The target was an SH3 domain-containing protein from Photobacterium ganghwense.

Target sequence: MKLYKVTRQHRSEYPHPIHFAKGATLFVGEEYQGQEEWHNWFYCRTEDGAAGWVPEQIFKRITNDTAIALKSYTARELNVDEGDTLYGSTRMNGWIWCEFPNCSNKVETSGWVPIDNLTDACTLTQC

Starting sequence of the 80-residue minibinder: GEEERVDRFLASLDEEQRRALERMVEGVVRIRARFGGAFSEEEVADIARFYVRHFVRRYGLPREDFEVAVRAVLRLVRER

Backbone model:
């Protein structure tokens, strides 16, 4: 885990982020077809009806239309304000999984934050 | 109104941005078709937000344009 400082606020665009456990069956749709290098995102559905964008490395295809989750995943994003300090761990496709250090007042205390909204806080106490 | 704001947004796009918008619309239409047809407007908007997020960031558009861009995509998807 590393410390990051938020340089620009982020707000989640997805009120109902997809989530599933390792081993879940996914119905895999089309790949994101934008112009950028965000190629490895697929729109998926779970058996219980959740839907959302999932990085390709999260699942292993069984057929053209189905896959098994290789790891638990949630698309939940974390709302953060400029100046916030966060613990960050896993990086995935331009996002870092972050946690508020001592944020008992927040409904959500962890979630994805775009790397572009963060700076490395190595000049602080933990580097 | 809302339609007027979408009209102004679409008119503000240059040729490159307009082509990018059309590609977004194509992507949304393909996803809708892959999952067997009719989606609610809300479901289509949810799919579109990922594309629009990247579009807005790529072209440095104001954050205020995020929602109107989503509405523009929805309009164009309905026409398909």
């Amino acid at each position: 885990m590393k410390l990051y400082k938020v340089t620009r606020q982020h707000r989640s665009e997805y009120p109902h982020p997809i989530h599933f456990a390792k081993g879940a069956t996914l119905f895999v749709g089309e790949e994101y077809q934008g112009q950028e290098e965000w190629h490895n995102w697929f729109y998926c559905r779970t058996e219980d009806g959740a839907a959302g964008w999932v990085p390709e490395q999260i699942f292993k295809r069984i057929t053209n239309d189905t896959a098994i989750a290789l790891k638990s995943y949630t698309a939940r994003e974390l709302n953060v304000d400029e100046g916030d300090t966060l613990y960050g761990s896993t990086r995935m496709n331009g996002w870092i999984w972050c946690e508020f250090p001592n944020c008992s007042n927040k409904v959500e205390t962890s979630g994805w934050v775009p790397i572009d909204n963060l700076t490395d806080a190595c000049t602080l106490t933990q580097c | 109104g809302e339609e007027e704001r979408v009209d102004r947004f679409l008119a503000s796009l240059d040729e490159e941005q307009r082509r990018a918008l059309e590609r977004m619309v194509e992507g949304v239409v393909r996803i809708r078709a892959r999952f067997g047809g009719a989606f609610s407007e809300e479901e289509v908007a949810d799919i579109a937000r990922f594309y629009v997020r990247h579009f807005v960031r790529r072209y440095g558009l104001p954050r205020e344009d995020f929602e109107v861009a989503v509405r523009a995509v929805l309009r164009l998807v309905r026409e398909r």

All structures described here, and all gains, losses and neutral effects, were computed rather than measured.

## Mutant 1: R49T + F50I

R49T + F50I was predicted to be tolerated, with little change from the starting sequence. Both swaps put smaller, β-branched residues into binder helix 3. Neither design could be placed reliably on the target, so there were no contacts to compare, and the starting sequence remained the parent.

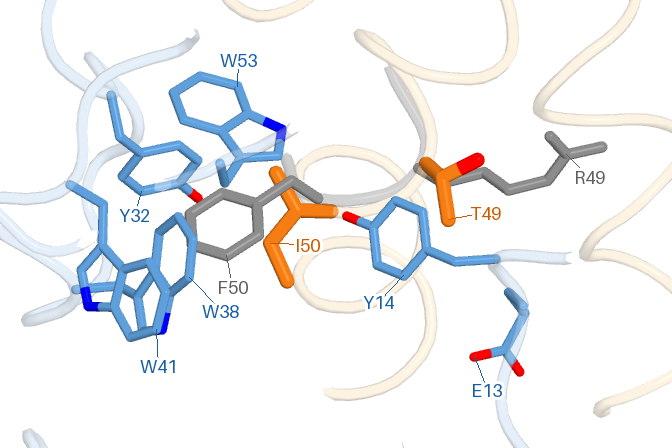
R49T + F50I near target Glu13, Tyr14, Tyr32 and Trp53, with old side chains in gray, new ones in orange and target residues in blue. Dashes in these pictures mark polar contacts in a single prediction; some don't hold up in repeat predictions, and the text doesn't count them.

## Mutant 2: F39W + F50N + R63K

Together, F39W + F50N + R63K were predicted to diminish binding. They enlarged an aromatic loop residue, made a helix 3 position polar and exchanged basic residues in helix 4. The binding mode remained uncertain, leaving the decline unexplained, and the swaps were discarded.

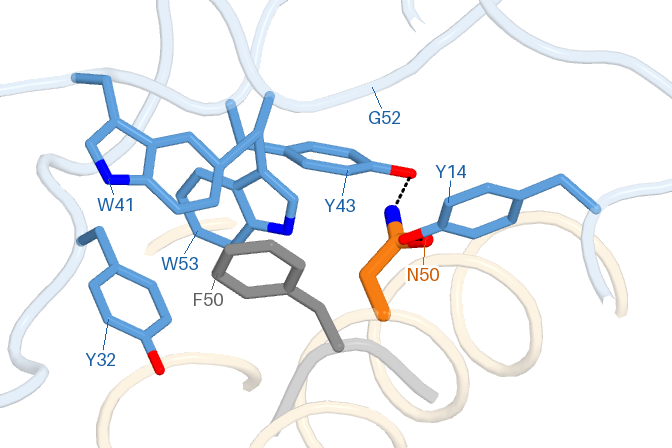
F50N with target Tyr14, Tyr32, Trp41 and Trp53.

## Mutant 3: I31V + D46N

I31V + D46N was predicted to be advantageous, and a well-defined complex emerged. Binder Val31, in helix 2, rested against Glu30, Tyr43 and Trp53 on the target's strands. In helix 3, Asn46 lay against target Tyr14 and hydrogen-bonded to target Tyr43 and the Ala51 backbone. Unlike aspartate, asparagine is neutral and can donate hydrogen bonds, which may have suited this partly aromatic site. The swaps were not tested separately, and both entered the parent sequence.

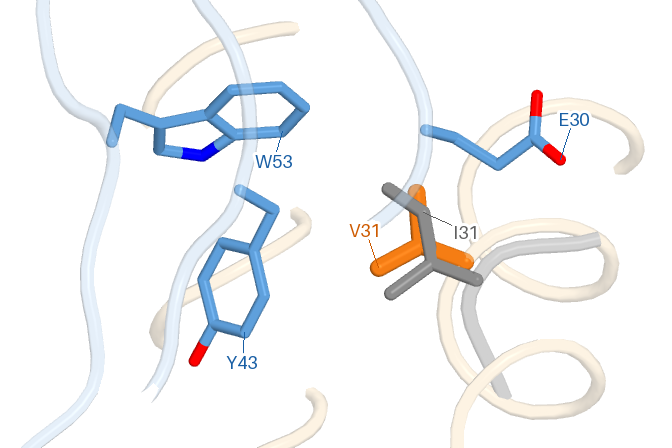
I31V with target Glu30, Tyr43 and Trp53.

## Mutant 4: R32M

R32M was predicted to boost binding and was retained. Neither arginine nor methionine at this helix 2 position made lasting contact with the target, although binder Phe35 newly reached target Cys44. The benefit may have been indirect, perhaps through the seating of the helix.

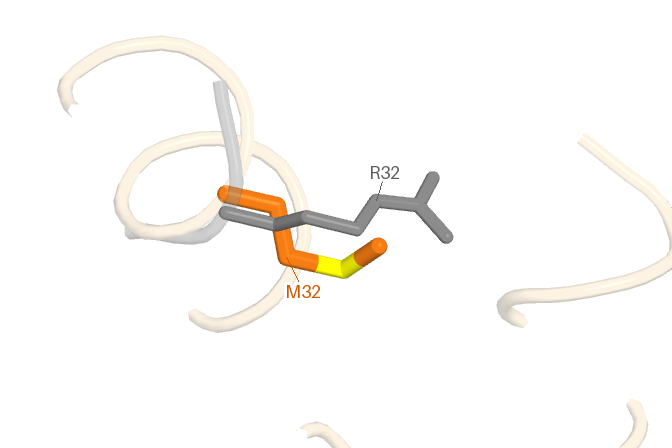
R32M, with no target residue close enough to be drawn.

## Mutant 5: F35K + R49I

The pair F35K + R49I was predicted to be severely damaging. Binder Phe35, in helix 2, had covered target Phe27, Gly29, Tyr43, Cys44 and Arg45. Lysine reached only Arg45, bringing positive charges together. In helix 3, Ile49 touched target Glu13 and Tyr14 but could not reproduce arginine's hydrogen bond to the Glu13 backbone. Either swap could have contributed, and neither was kept.

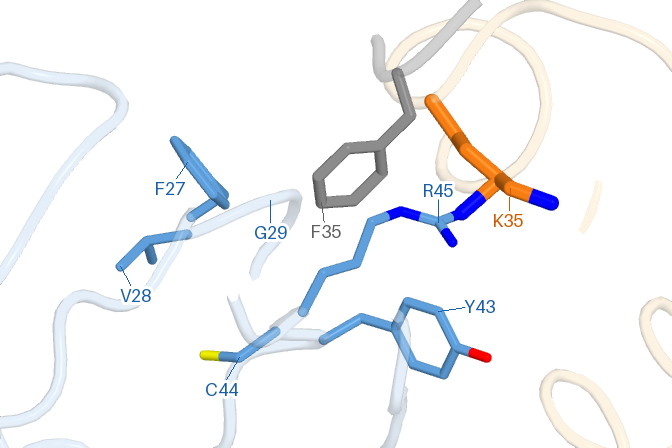
F35K with target Phe27, Gly29, Tyr43, Cys44 and Arg45.

## Mutant 6: V31S + F39L

A large drop in binding was predicted for V31S + F39L. Binder Val31 had lain against target Tyr43 and Trp53, whereas the small, polar serine only grazed target Glu30. In the binder's loop, leucine retained little of Phe39's contact with target Arg45, and binder Arg34 lost its salt bridge to target Glu30. Reduced nonpolar coverage was a plausible cause, and the parent sequence stood.

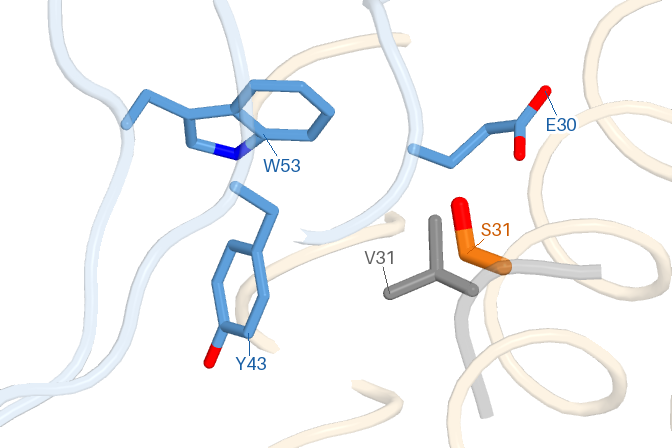
V31S with target Glu30, Tyr43 and Trp53.

## Mutant 7: F50W

F50W was predicted to be tolerated, leaving binding essentially unchanged. Binder Phe50 had sat among target Tyr32, Trp41 and Trp53. Tryptophan preserved these contacts and extended to target Tyr14, Trp38 and Trp95, but binder Val31 lost touch with target Trp53. The site apparently had room for a larger ring without rewarding it, so phenylalanine stayed.

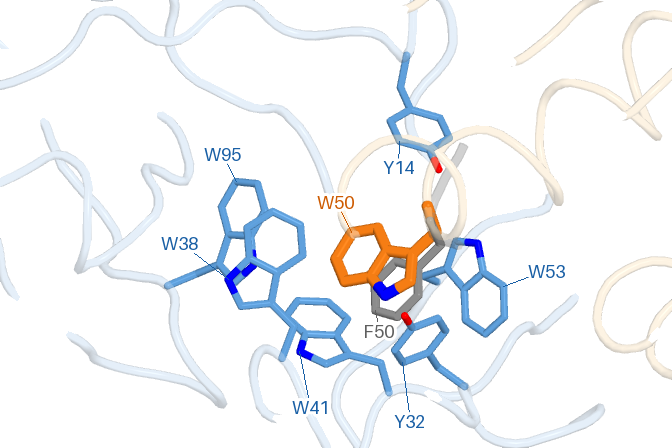
F50W with target Tyr14, Tyr32, Trp38, Trp41, Trp53 and Trp95.

## Mutant 8: F35V

On its own, F35V was predicted to diminish binding. Of the target surface that binder Phe35 had spanned, from Phe27 to Arg45, valine touched only Arg45. Because the side chain stayed hydrophobic, this suggested that the reach and flat face of the ring mattered too. The swap was rejected.

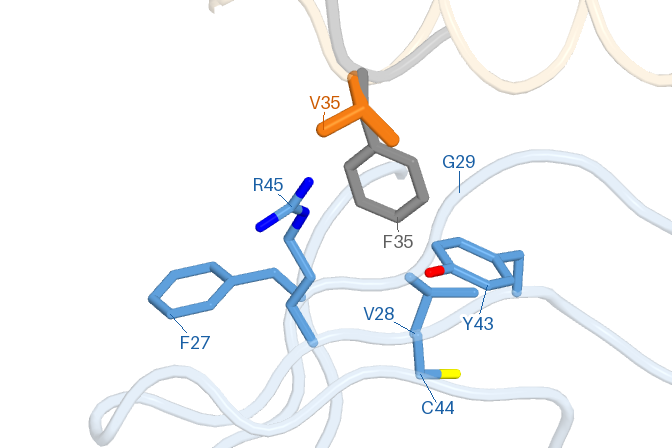
F35V with target Phe27, Gly29, Tyr43, Cys44 and Arg45.

## Mutant 9: R34H + R57K

The combination R34H + R57K was predicted to be advantageous. In binder helix 2, Arg34 had formed salt bridges with target Glu30 and Asp65. Histidine instead hydrogen-bonded to Glu30 and the target's Val28 backbone, while staying against Gly29. In helix 3, Lys57 preserved the salt bridge to target Asp116 without arginine's close approach to target Arg8. A closer fit to the strand or reduced repulsion may have helped, and both swaps were carried forward.

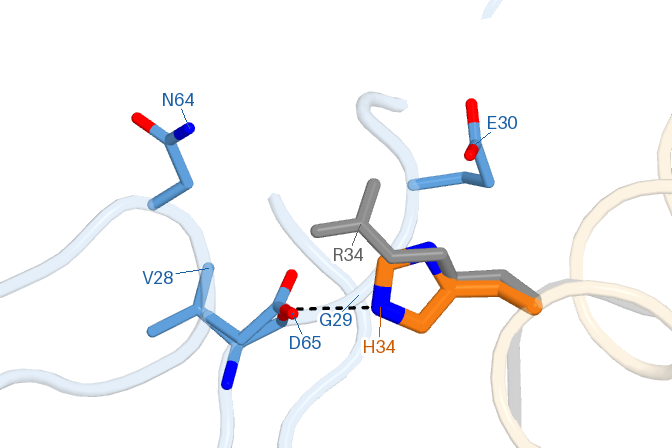
R34H with target Val28, Gly29, Glu30, Asn64 and Asp65.

## Mutant 10: F39I + R53L

Binding was predicted to diminish with F39I + R53L. Binder Arg53, in helix 3, had paired with target Glu13 and Glu77 while lying against Trp95. Leucine touched target Trp38 and Trp95 but could form no salt bridges, and Ile39 scarcely reached target Arg45. A new salt bridge between binder Glu43 and target Arg45 apparently did not compensate, and the mutant was dropped.

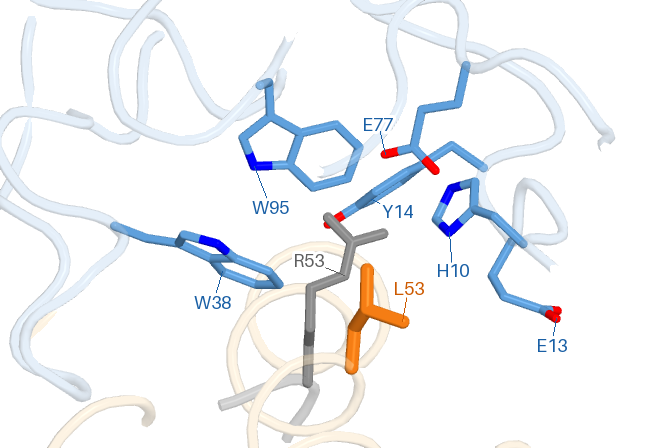
R53L with target Glu13, Trp38, Glu77 and Trp95.

## Mutant 11: N46F + I47G

N46F + I47G was predicted to be highly damaging, and the complex could no longer be modelled reliably. Phenylalanine could not supply binder Asn46's hydrogen bonds to target Tyr43 and Ala51. Glycine removed the Ile47 side chain that had met target Tyr43, and may also have loosened helix 3. The parent sequence kept both residues.

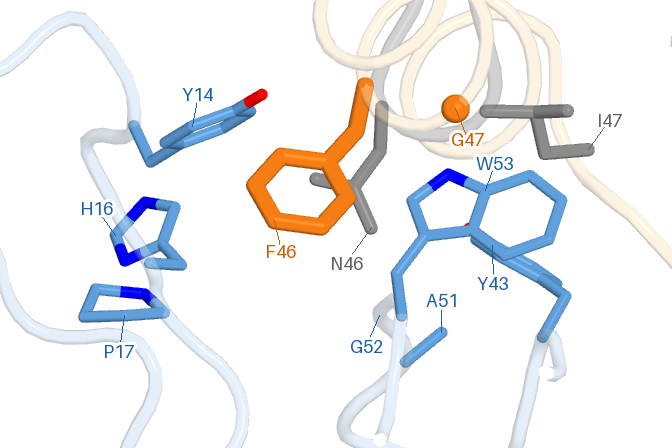
N46F + I47G with target Tyr14, Tyr43, Ala51 and Trp53.

## Mutant 12: F35M + R53K

Although chemically mild, F35M + R53K was predicted to diminish binding sharply and was not adopted. Binder Lys53 maintained the salt bridges to target Glu13 and Glu77, exchanging contact with Trp95 for Tyr14. Met35 retained only target Arg45, and neighbouring binder His34 lost its hydrogen bond to the target's Val28 backbone. This echoed the earlier losses at position 35, though the lysine may have shared responsibility.

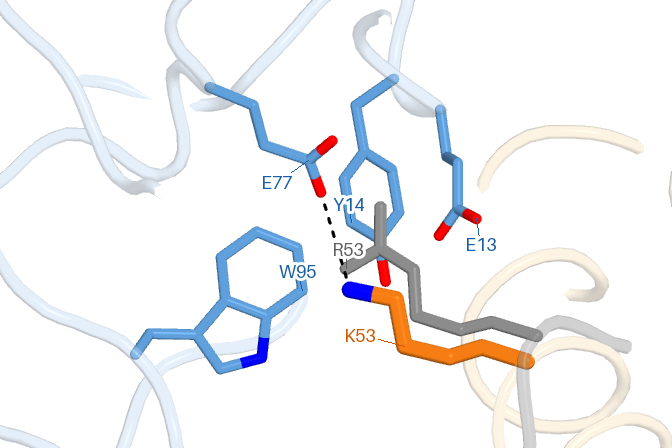
R53K with target Glu13, Tyr14, Glu77 and Trp95.

## Mutant 13: E41D + E64A

E41D + E64A was predicted to boost binding, and this mutant became the parent sequence. Neither binder position, in helices 3 and 4 respectively, engaged the target steadily before or after. The only contact change was the loss of a backbone hydrogen bond from binder Phe50 to target Tyr14, so the interface did not explain the gain.

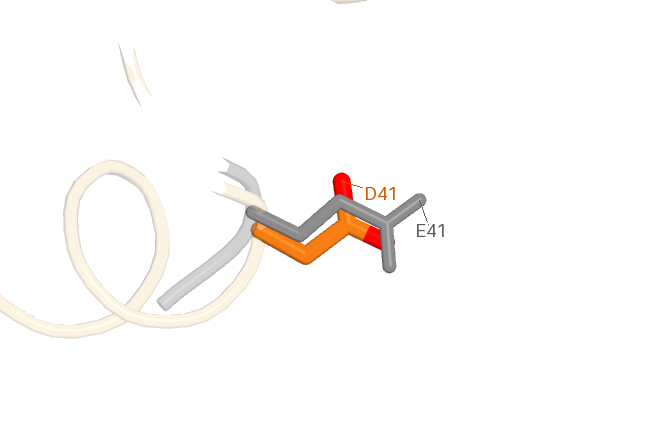
E41D, with no target residue near enough to be shown.

## Mutant 14: E43F + F50W

Predictions for E43F + F50W were strongly damaging. In binder helix 3, Glu43 had only brushed target Tyr43, whereas phenylalanine lay against both Tyr43 and Arg45. Trp50 again broadened its aromatic contacts, but binder Val31 and Phe39 lost target Trp53 and Arg45, respectively. Since F50W had been tolerated in an earlier parent, E43F or the combined bulk was the likelier cause. Neither swap was kept.

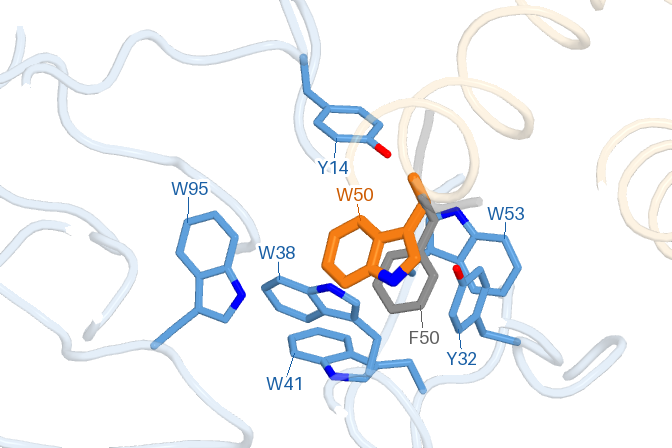
F50W with target Tyr14, Tyr32, Trp38, Trp41 and Trp53.

## Mutant 15: V31L + I47V + H54V

The triple swap V31L + I47V + H54V was predicted to diminish binding greatly. Binder Leu31 added target Gly29 to valine's contacts, and Val47 had the same partners as isoleucine. The clearest loss was in helix 3, where His54 had met target Tyr32 and Glu36 but valine hardly reached Tyr32. Hydrogen bonds from binder His34 to target Glu30 and binder Arg58 to target Gln35 also disappeared. No single swap could be blamed, and all were discarded.

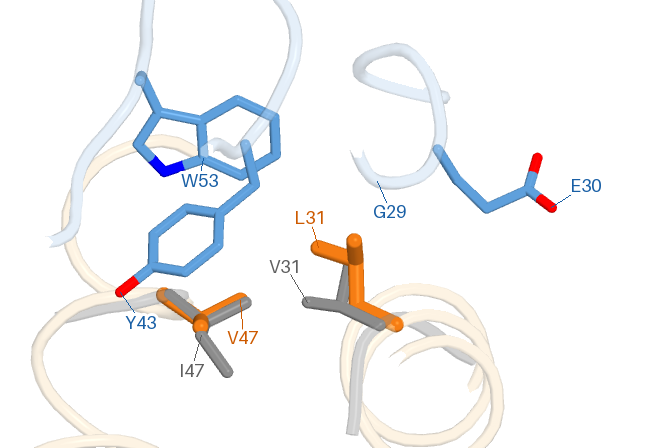
V31L + I47V with target Gly29, Glu30, Tyr43 and Trp53.

## Mutant 16: F35Y + E43L + Y51R

F35Y + E43L + Y51R was predicted to be very damaging, leaving no dependable binding mode. The swaps added a hydroxyl to binder Phe35, removed the charge from peripheral Glu43, and replaced Tyr51 in helix 3. That tyrosine had rested against target Tyr32 and Trp53, where a charged arginine may have fitted poorly. The effects could not be separated, and the parent sequence was unchanged.

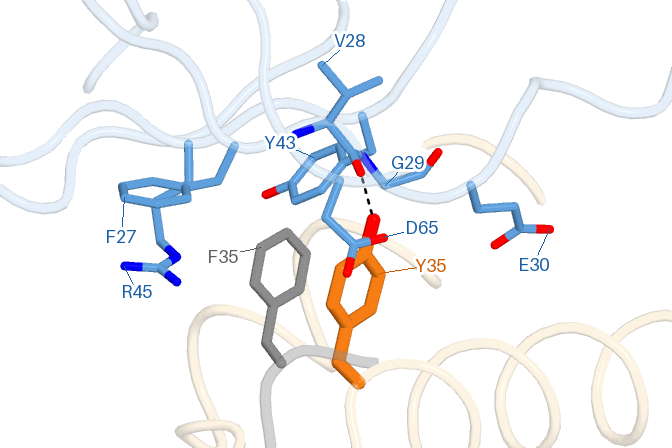
F35Y with target Phe27, Gly29, Tyr43 and Arg45.

## Mutant 17: A38E + R63K + E67D

An advantageous effect was predicted for A38E + R63K + E67D, and all three were retained. Binder positions 38, in a loop, and 67, in helix 4, had no persistent target contacts in either form. Lys63 gave up arginine's marginal contact with target Glu13. Altered surface charge or binder conformation might have contributed, but the contacts offered no explanation.

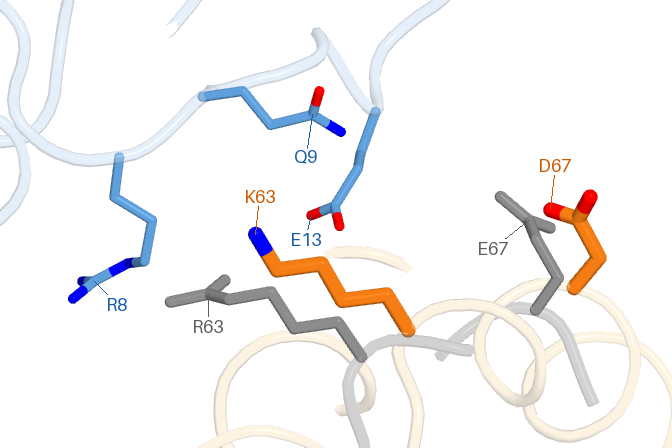
R63K + E67D with target Arg8, Gln9 and Glu13.

## Mutant 18: I47L

The single swap I47L was predicted to be damaging. Like isoleucine, binder Leu47 touched target Tyr43 and made a backbone hydrogen bond to Trp53, and it added nonpolar contact with that tryptophan. The decline was therefore not evident from the contacts, although side-chain shape may have mattered. Isoleucine stayed.

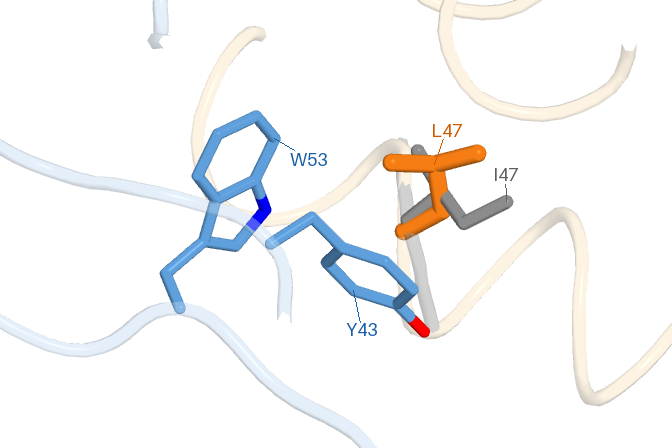
I47L with target Tyr43 and Trp53.

## Mutant 19: V31K + E42L

V31K + E42L was predicted to diminish binding drastically, and the binder's placement became uncertain. Binder Glu42, in helix 3, had only skimmed target Pro15 and His16, whereas Val31 had nestled against target Glu30, Tyr43 and Trp53. A long, charged lysine plausibly disrupted that site despite the nearby glutamate, although it was not tested alone. The mutant was rejected.

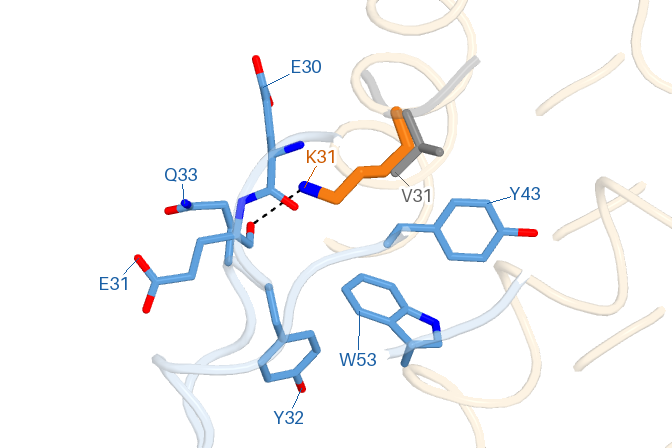
V31K with target Glu30, Tyr32, Tyr43 and Trp53.

## The final design and the target's preferences

The best design was mutant 17, which carried I31V + R32M + R34H + A38E + E41D + D46N + R57K + R63K + E64A + E67D. It was predicted to bind far better than the starting sequence, through a confidently modelled interface.

Final sequence: GEEERVDRFLASLDEEQRRALERMVEGVVRVMAHFGGEFSDEEVANIARFYVRHFVKRYGLPKADFDVAVRAVLRLVRER

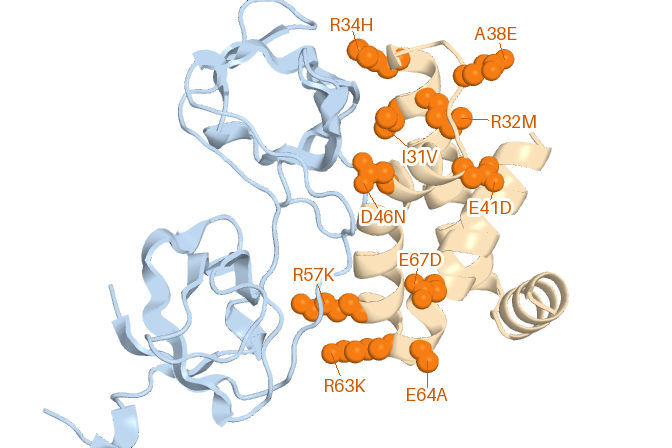
The final complex, with the target in pale blue, the binder in pale orange and side chains that differ from the start as orange spheres.

The predictions favored a binder that covered the target's exposed aromatic residues from helices 2 and 3. At the centre, they favored compact, nonpolar Val31 and Ile47 against target Tyr43, with Asn46 hydrogen-bonding to Tyr43 and the Ala51 backbone. Binder Phe35 spanned target Phe27, Gly29, Tyr43 and Arg45, and Phe39 also covered Arg45. Binder Phe50 and Tyr51 met target Tyr32 and Trp53, with tryptophan a neutral alternative at position 50 when introduced alone.

Around this core, the favored binder residues were polar. His34 hydrogen-bonded to the target's Val28 backbone, Arg49 lay against target Tyr14, His54 met target Tyr32 and Glu36, and Arg58 hydrogen-bonded to target Gln35. Positive charges at binder positions 53 and 57 matched target Glu13 and Glu77, and Asp116, respectively.

The predictions argued most directly against valine at binder position 35 and leucine at 47. On the weaker evidence of combined swaps, they also disfavored other replacements of Phe35, polar or larger residues at 31, aliphatic residues at 39, bulky hydrophobic residues at 43, and the loss of Asn46, Tyr51, Arg53 or His54. Additional contacts alone did not reliably improve predicted binding, and several gains came from positions outside the interface.